The target is a Hyphomicrobiales protein annotated as thymidylate synthase, possibly just one domain of it: MDWNPSDHDRVVATGEAVACEFGAGLALLHLKSNVYYSLNGVGAFIWEQIQEPRSILDIRSAVLARYNVDAERCKADVEGLLKGLTEAGLARLHREELV

The starting binder is a 126-residue nanobody: QVQLVESGGGLVQAGGSLRLSCAASGNINKIYSMGWYRQTPGSQRELVATIRNYNGNFAGNTNYVDSVKGRFTISGDNAKNTVYLQMSSLKPEDTAVYYCNLLDELTGGGLSKVYWGQGTQVTVSS

Co-folded model of the target and the binder:
Amino acid sequence: MDWNPSDHDRVVATGEAVACEFGAGLALLHLKSNVYYSLNGVGAFIWEQIQEPRSILDIRSAVLARYNVDAERCKADVEGLLKGLTEAGLARLHREELV
Amino acid sequence: QVQLVESGGGLVQAGGSLRLSCAASGNINKIYSMGWYRQTPGSQRELVATIRNYNGNFAGNTNYVDSVKGRFTISGDNAKNTVYLQMSSLKPEDTAVYYCNLLDELTGGGLSKVYWGQGTQVTVSS
């Protein structure tokens, strides 16, 4: 399946990882695979946003409100991170139905 | 898969030197960083040193735990995907299993996959 979310699609952590502090970010252990991942500080902030279902638009807005970053770069980085988390089994994408 | 192989450990007298090597191989996407950690029985792994990689170059953005500053130096060889830990003025408290790690960047948004080596024993006798 192609990764092609819309701004209104929601993302949520799967609950299949244990997180702990790791430098300025987080280390994540995916329990079923025993694979370790790391998130930098902005990545850890995004991880906190998706502990409950959150739209991609809302995640991006939260990053822009918290950090002094370029909006185009923010969009690319947020979407890249969410894609990576979903592919790793750490998050799940819920597509919104359209009318 | 990414594999990390540490070498260069051994027995050395206090005040001596060792050079650890860690060679990375396999399907590496983009190295974010490599580093050295150490562990004694019954303790958590402790950071020793890290070095950032920028676009295939180990660029000297390094970090050290205070207890090794001025004695240990981390460096990298881009052509070999290898990092080194030059350890000088070794002390008995440096005795540990030394582990290499590699953070393989999966996305530009700050997600990396973390790989660990199997470790190499360093023993410093007094």

The site comprises a target strand from Val35 to Leu39, the loop residue Asn40, and a helix bearing Asp77, Gly80, Leu81, Gly84 and Leu85. The binder's CDR3 loop pairs with the strand, backbone to backbone, and reaches across to the helix. Every structure and binding outcome here is computed, and nothing has been measured.

Numbering runs sequentially along each chain, without an antibody scheme. Residues above 100 are the binder's, and lower ones are the target's unless stated. Each mutant is compared with the baseline, the best design so far.

## Mutant 1

Is the combination G108L, L111D and V114P deleterious to binding? Gly108 grazes Asp77, Leu111 nestles among Tyr37, Leu39, Leu81, Gly84 and Leu85, and Val114 lies against Tyr36, Tyr37 and Ser38, bonding to Tyr36's backbone.

Yes, severely so in the prediction, which yields no reliable pose. Aspartate would bury a charge, and proline lacks the backbone NH used in strand pairing; either could be responsible.

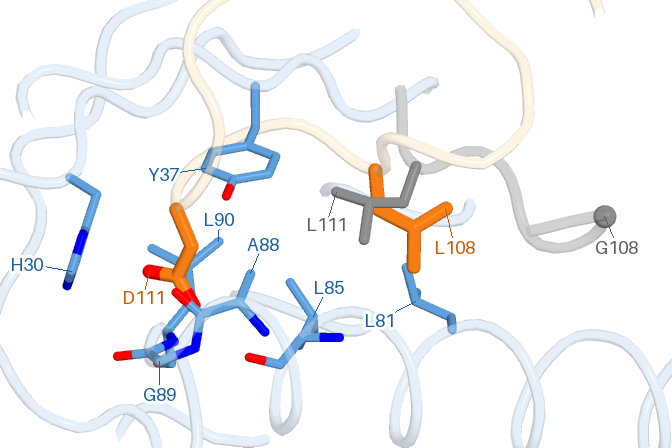
L111D and G108L overlaid on the baseline pose near Tyr37, Leu81 and Leu85, with old side chains gray, new ones orange and target residues blue. In every panel, a dashed line is a polar contact in that particular model; some don't hold up in repeat predictions, and the text doesn't count them.

## Mutant 2

Do L111K, S112P and K113D help, hurt or make no difference? Leu111 fills the hydrophobic pocket between strand and helix, Ser112 pairs with Ser38's backbone, and Lys113 rests on Val35 and Tyr37.

They hurt predicted binding badly, leaving no convincing complex. A charge in the pocket and proline in the paired stretch are both plausible causes.

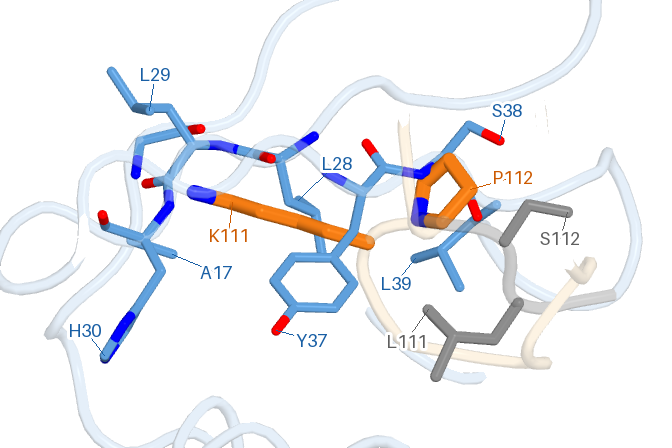
L111K and S112P overlaid on the baseline pose near Tyr37, Ser38 and Leu39.

## Mutant 3

Are L111I, S112N and K113L together affinity-enhancing, affinity-reducing or neutral? They replace the same pocket leucine, Ser38 partner and lysine lying on Val35 and Tyr37.

They are predicted to be strongly affinity-reducing, with no dependable pose. Isoleucine branches nearer the backbone than leucine and may fit the pocket poorly, but no replacement is isolated.

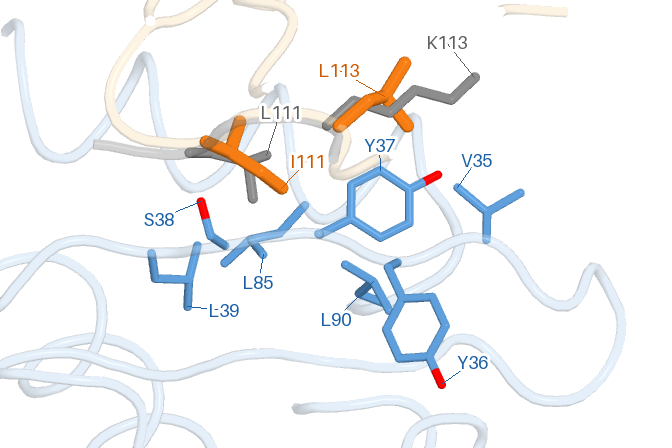
L111I and K113L beside Val35, Tyr37, Leu39 and Leu85.

## Mutant 4

How would binding shift with G110T and S112R? Gly110 and Ser112 make backbone hydrogen bonds to Asn40 and Ser38, respectively.

It would likely weaken sharply, and the model cannot place the binder confidently. Arginine may be too large beside Ser38, though threonine's share is unknown.

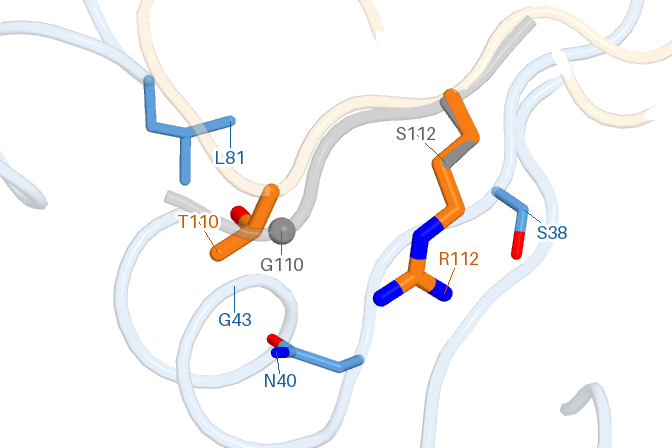
G110T and S112R near Ser38, Asn40 and Leu81.

## Mutant 5

Is binding preserved with L103W, K113Y and V114L? Leu103 brushes Ser38, Lys113 covers Val35 and Tyr37, and Val114 sits on the strand, paired with Tyr36.

No, predicted binding falls steeply and no trustworthy pose emerges. Two new aromatic rings may crowd the strand, but no contacts are available to confirm this.

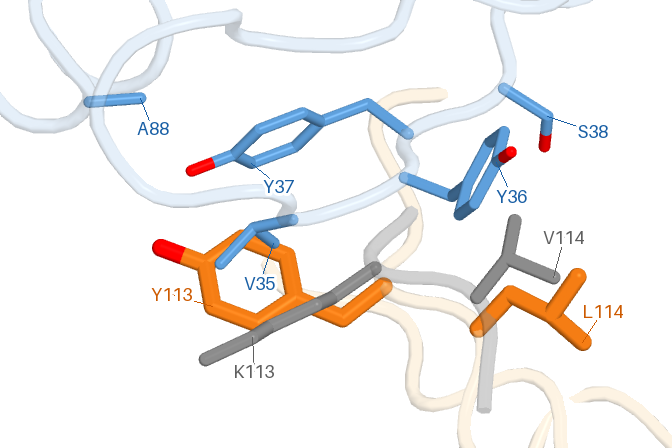
K113Y and V114L along the strand from Val35 to Ser38.

## Mutant 6

Is G109H deleterious? Gly109 lies just within reach of Asn40, Gly43, Asp77 and Leu81.

No, it is predicted to be neutral. His109 hydrogen-bonds to Asp77 and leans on Asp77, Gly80 and Leu81, while Thr107 loses touch with Gly80. Gain and loss may cancel, and Gly109 stays.

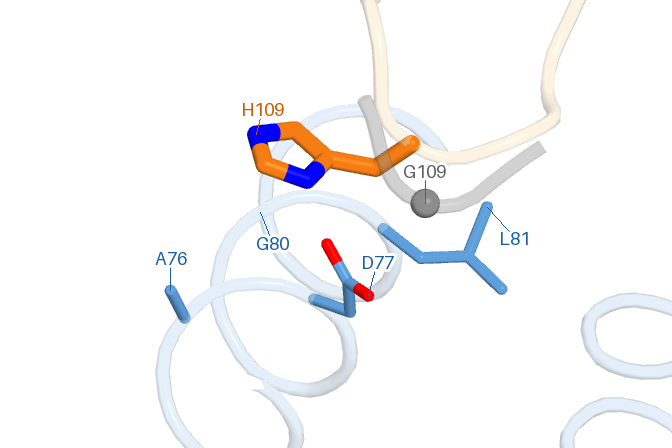
G109H beside Asp77, Gly80 and Leu81.

## Mutant 7

Does G110P help, hurt or do neither? Gly110 bonds to Asn40 through its backbone.

It hurts greatly in the model, which finds no secure pose. Proline removes the backbone NH and stiffens the loop, probably disrupting that pairing.

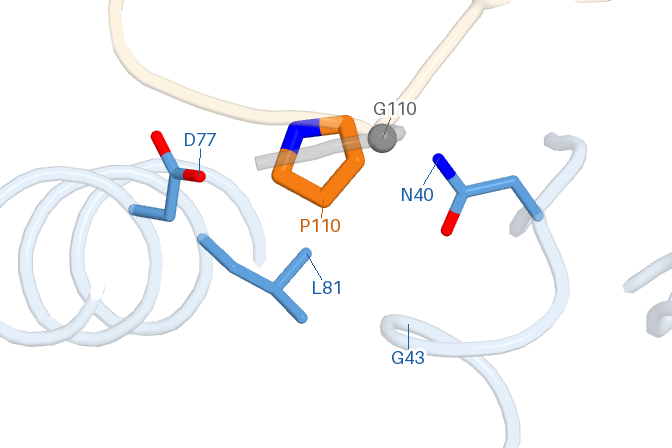
G110P near Asn40, Asp77 and Leu81.

## Mutant 8

Is V114M affinity-enhancing, affinity-reducing or neutral? Val114 pairs with Tyr36 and touches Tyr36, Tyr37 and Ser38.

It is predicted to be strongly affinity-enhancing and becomes the baseline. Met114 keeps those contacts and adds Phe22 and Ala27, while Trp116 also meets Phe22. The longer, flexible side chain appears to reach a hydrophobic patch that valine cannot.

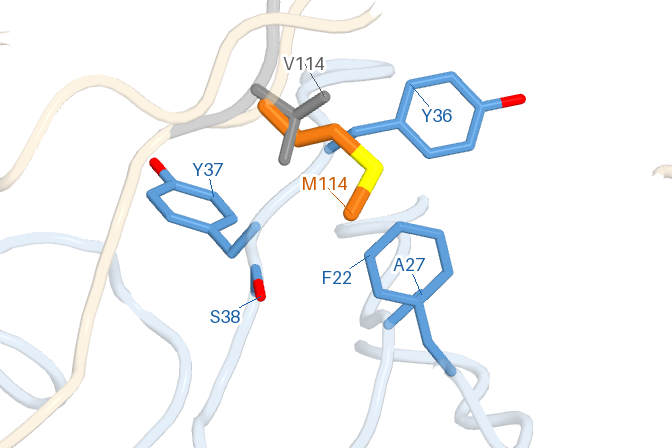
V114M with Phe22, Ala27 and Tyr36.

## Mutant 9

How would binding shift with L103D, G110S and S112G? Leu103 rests on Ser38, while Gly110 and Ser112 pair with Asn40 and Ser38.

It would likely weaken, so the baseline stands. Both pairings survive, Asp103, Gly109 and Gly112 add hydrogen bonds, and Trp116 meets Tyr36. These gains do not explain the decline; desolvating aspartate or loosening the strand with glycine might.

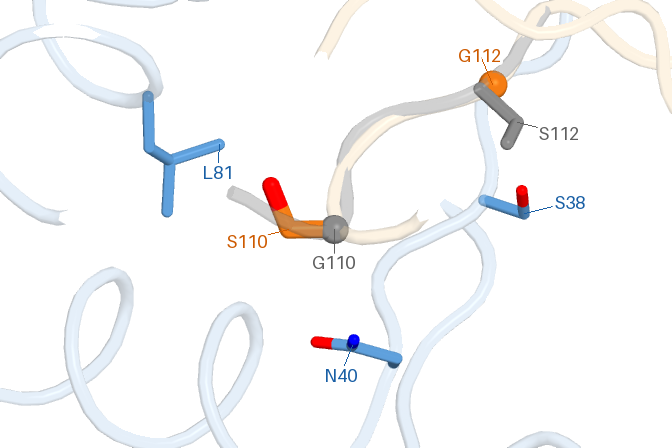
G110S and S112G near Ser38, Asn40 and Leu81.

## Mutant 10

Is binding preserved in the L111G mutant? Leu111 contacts Tyr37, Leu39, Leu81, Gly84 and Leu85.

No, it is greatly reduced in the prediction, with no credible pose. Glycine would leave the pocket empty, so this lone replacement suggests that Leu111 is an anchor.

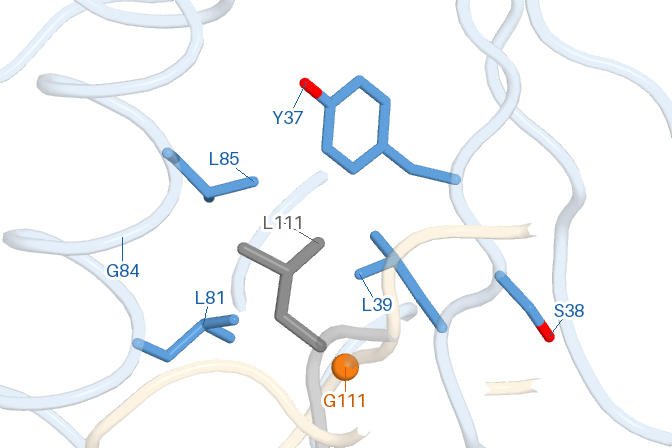
L111G amid Tyr37, Leu39, Leu81, Gly84 and Leu85.

## Mutant 11

Is the pair T107S and G110I deleterious? Thr107 touches Gly80, and Gly110 offers Asn40 a backbone bond.

No, it is predicted to be advantageous, and both replacements join the baseline. Ser107 hydrogen-bonds to the backbone of Gly80 and Leu81. Ile110 keeps the pairing and lies against Asn40, Asp77 and Leu81, while Gly109 gains a bond to Asn40. Either replacement could improve the grip on the helix.

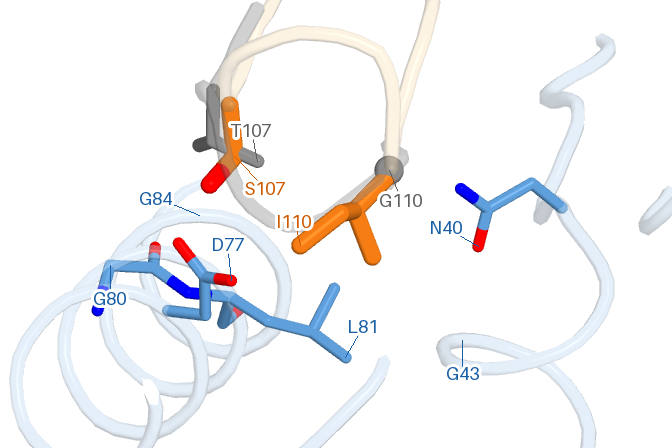
G110I and T107S near Asn40, Asp77, Gly80 and Leu81.

## Mutant 12

Do L106I, S112N and K113R help, hurt or make no difference? Leu106 touches Tyr37, Ser112 pairs with Ser38, and Lys113 now contacts only Val35.

They help predicted binding, and all are carried forward. Ile106 stays on Tyr37, Asn112 adds a side-chain hydrogen bond to Ser38, and Arg113 spans Val35 and Tyr37. These gains presumably outweigh the loss of Gly109's bond to Asn40. S112N also appears in mutant 3, so it evidently depends on its context.

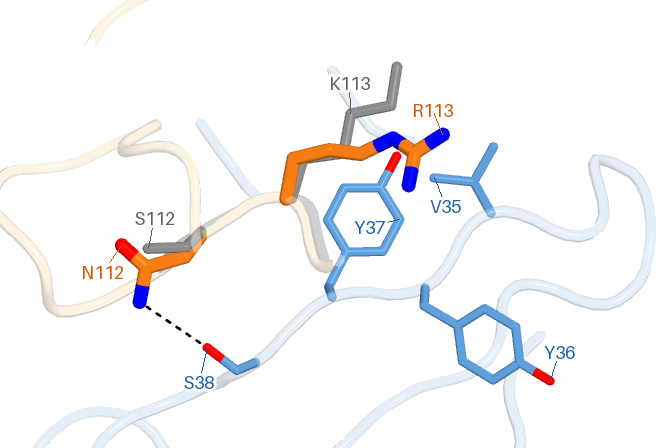
S112N and K113R beside Val35, Tyr37 and Ser38.

## Mutant 13

Is S107N affinity-enhancing, affinity-reducing or neutral? Ser107 bonds to the backbone of Gly80 and Leu81.

It is affinity-neutral by prediction and is not kept. Asn107 simply rests on Gly80, and Leu103 picks up Phe22. Serine's hydrogen bonds therefore seem dispensable.

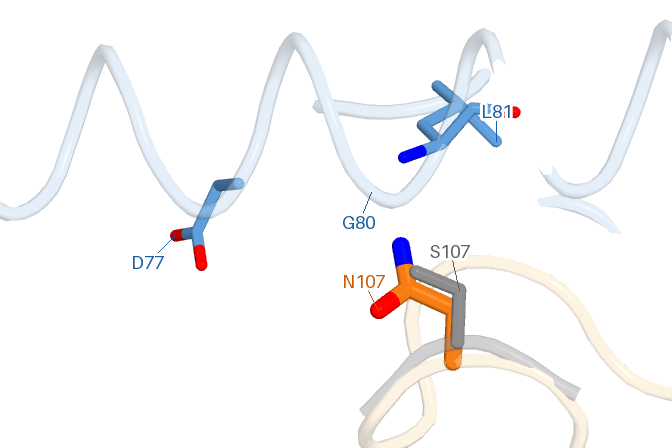
S107N near Asp77, Gly80 and Leu81.

## Mutant 14

How would binding shift with L103A, N112K and R113L? Leu103 touches Ser38, Asn112 bonds to it through backbone and side chain, and Arg113 covers Val35 and Tyr37.

It would likely weaken greatly. The pose moves: Ala103 has no lasting contact, Lys112 lands on Val35 and Tyr37, Leu113 pairs with Tyr36, and Ile110 leaves Asn40. The strand seems to slip out of register, a loss that fresh contacts elsewhere do not repay.

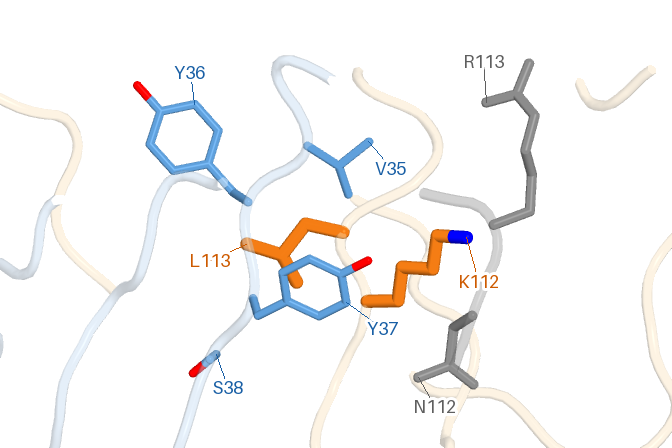
N112K and R113L near Val35 to Ser38, with the old binder overlaid on the new pose.

## Mutant 15

Is binding preserved with I106Q, N112H and R113V? Ile106 and Arg113 both touch Tyr37, Arg113 also reaches Val35, and Asn112 bonds to Ser38.

No, modelled binding is much reduced. Gln106 makes no stable contact, His112 keeps only the backbone bond, and Val113 touches only Tyr37. Ser107 and Ile110 lose their hydrogen bonds too, suggesting that the whole loop loosens.

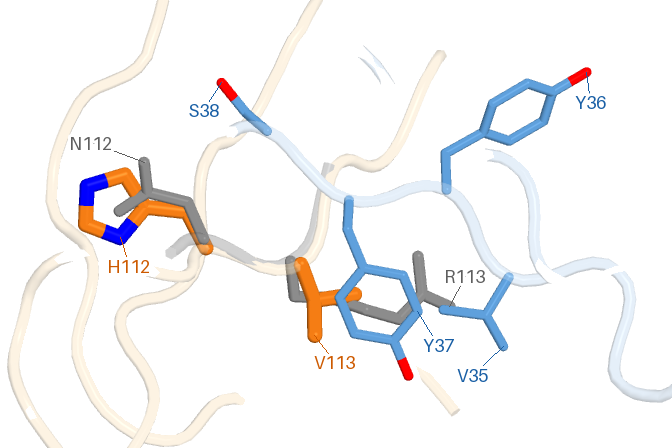
N112H and R113V beside Val35, Tyr37 and Ser38.

## Mutant 16

Is the pair N101F and N112K deleterious? Asn101 skims Phe22, and Asn112 holds Ser38 by backbone and side chain.

Yes, it is predicted to be highly deleterious. Phe101 settles on Phe22 and Gly109 bonds to Asn40, but Met114 loses Ala27. Lys112 stays paired with Ser38 without the side-chain bond, and may be too long for this spot.

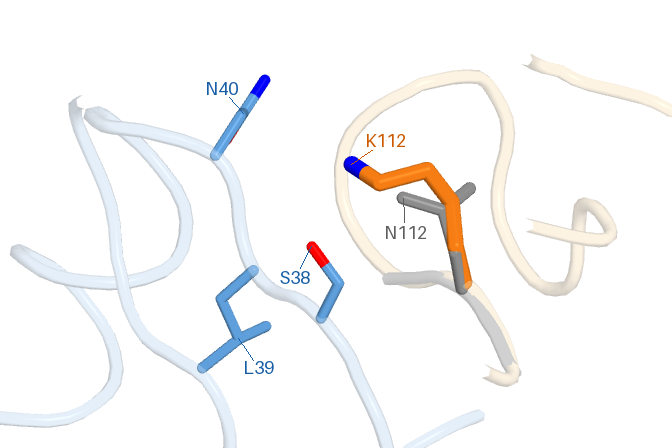
N112K beside Ser38, Leu39 and Asn40.

## Mutant 17

Does N112Y help, hurt or do neither? Here only Asn112, the partner of Ser38, changes.

It hurts predicted binding severely. Tyr112 keeps the backbone pairing and Gly109 bonds to Asn40, but the ring presses on Ser38 without hydrogen-bonding to it. Since serine also serves here, bulk probably matters alongside the lost bond.

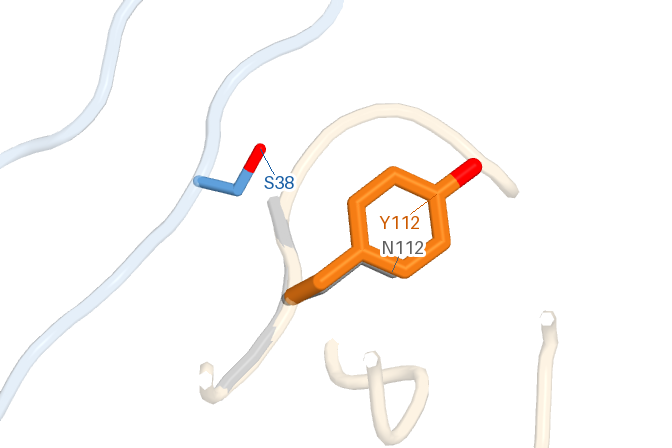
N112Y against Ser38.

## Mutant 18

Is L111R affinity-enhancing, affinity-reducing or neutral? Leu111 still occupies the pocket lined by Tyr37, Leu39, Leu81, Gly84 and Leu85.

It is expected to be strongly affinity-reducing, and no pose is well supported. A long, charged side chain probably cannot settle into this nonpolar hollow.

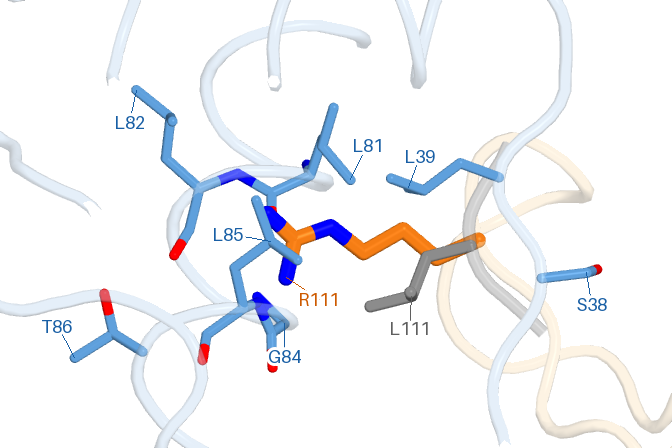
L111R overlaid on the baseline pose near Leu39, Leu81 and Leu85.

## Mutant 19

How would binding shift with N101F alone? Asn101 makes only glancing contact with Phe22.

It would probably not shift, and the baseline is unchanged. Phe101 and the binder's Leu47 meet Phe22 while Trp116 loses it, apparently an even trade. This points to N112K as the main liability in mutant 16.

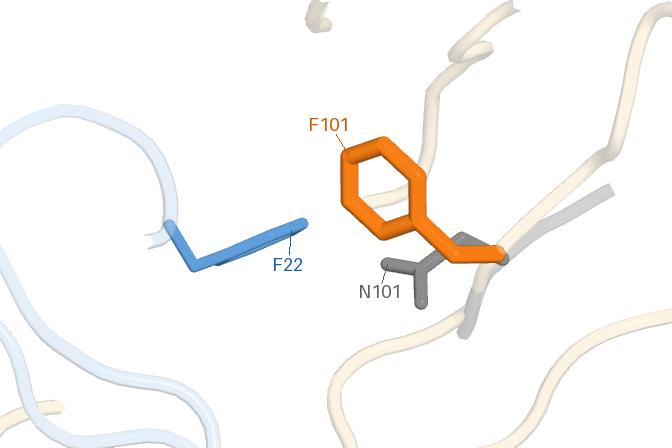
N101F beside Phe22.

## What the predictions favor

The best design is mutant 12, which carries L106I, T107S, G110I, S112N, K113R and V114M and is predicted to bind far better than the start: QVQLVESGGGLVQAGGSLRLSCAASGNINKIYSMGWYRQTPGSQRELVATIRNYNGNFAGNTNYVDSVKGRFTISGDNAKNTVYLQMSSLKPEDTAVYYCNLLDEISGGILNRMYWGQGTQVTVSS

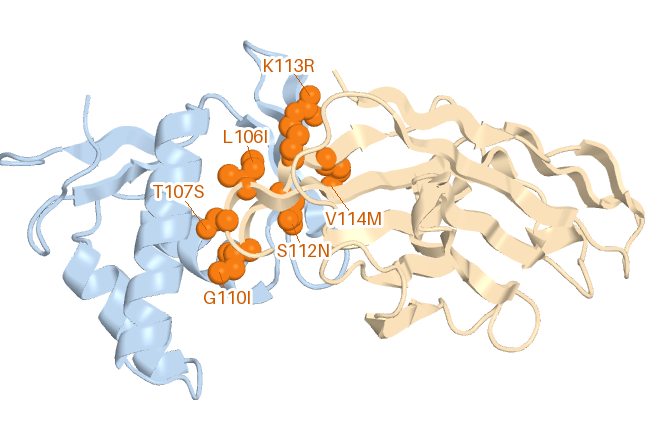
The final complex, with the target pale blue, the binder pale orange and side chains that differ from the start as orange spheres.

The predictions favor a CDR3 whose positions 110, 112 and 114 pair with the backbone of Asn40, Ser38 and Tyr36. Leucine at 111 anchors it between strand and helix, and every mutant replacing it fares far worse. Methionine at 114, reaching Phe22 and Ala27, gives the clearest single gain, with the binder's framework Tyr37 and Trp116 also touching Phe22. Position 112 suits a small polar side chain, asparagine or serine.

Isoleucine at 106 and arginine at 113 cover the target's Tyr37, and isoleucine at 110 reaches the helix, though each is tested only alongside other replacements. Positions 101, 107 and 109 tolerate the single replacements tried without clear gain. The predictions argue against proline in the paired stretch, a charge or a cavity at 111, and long or bulky side chains at 112.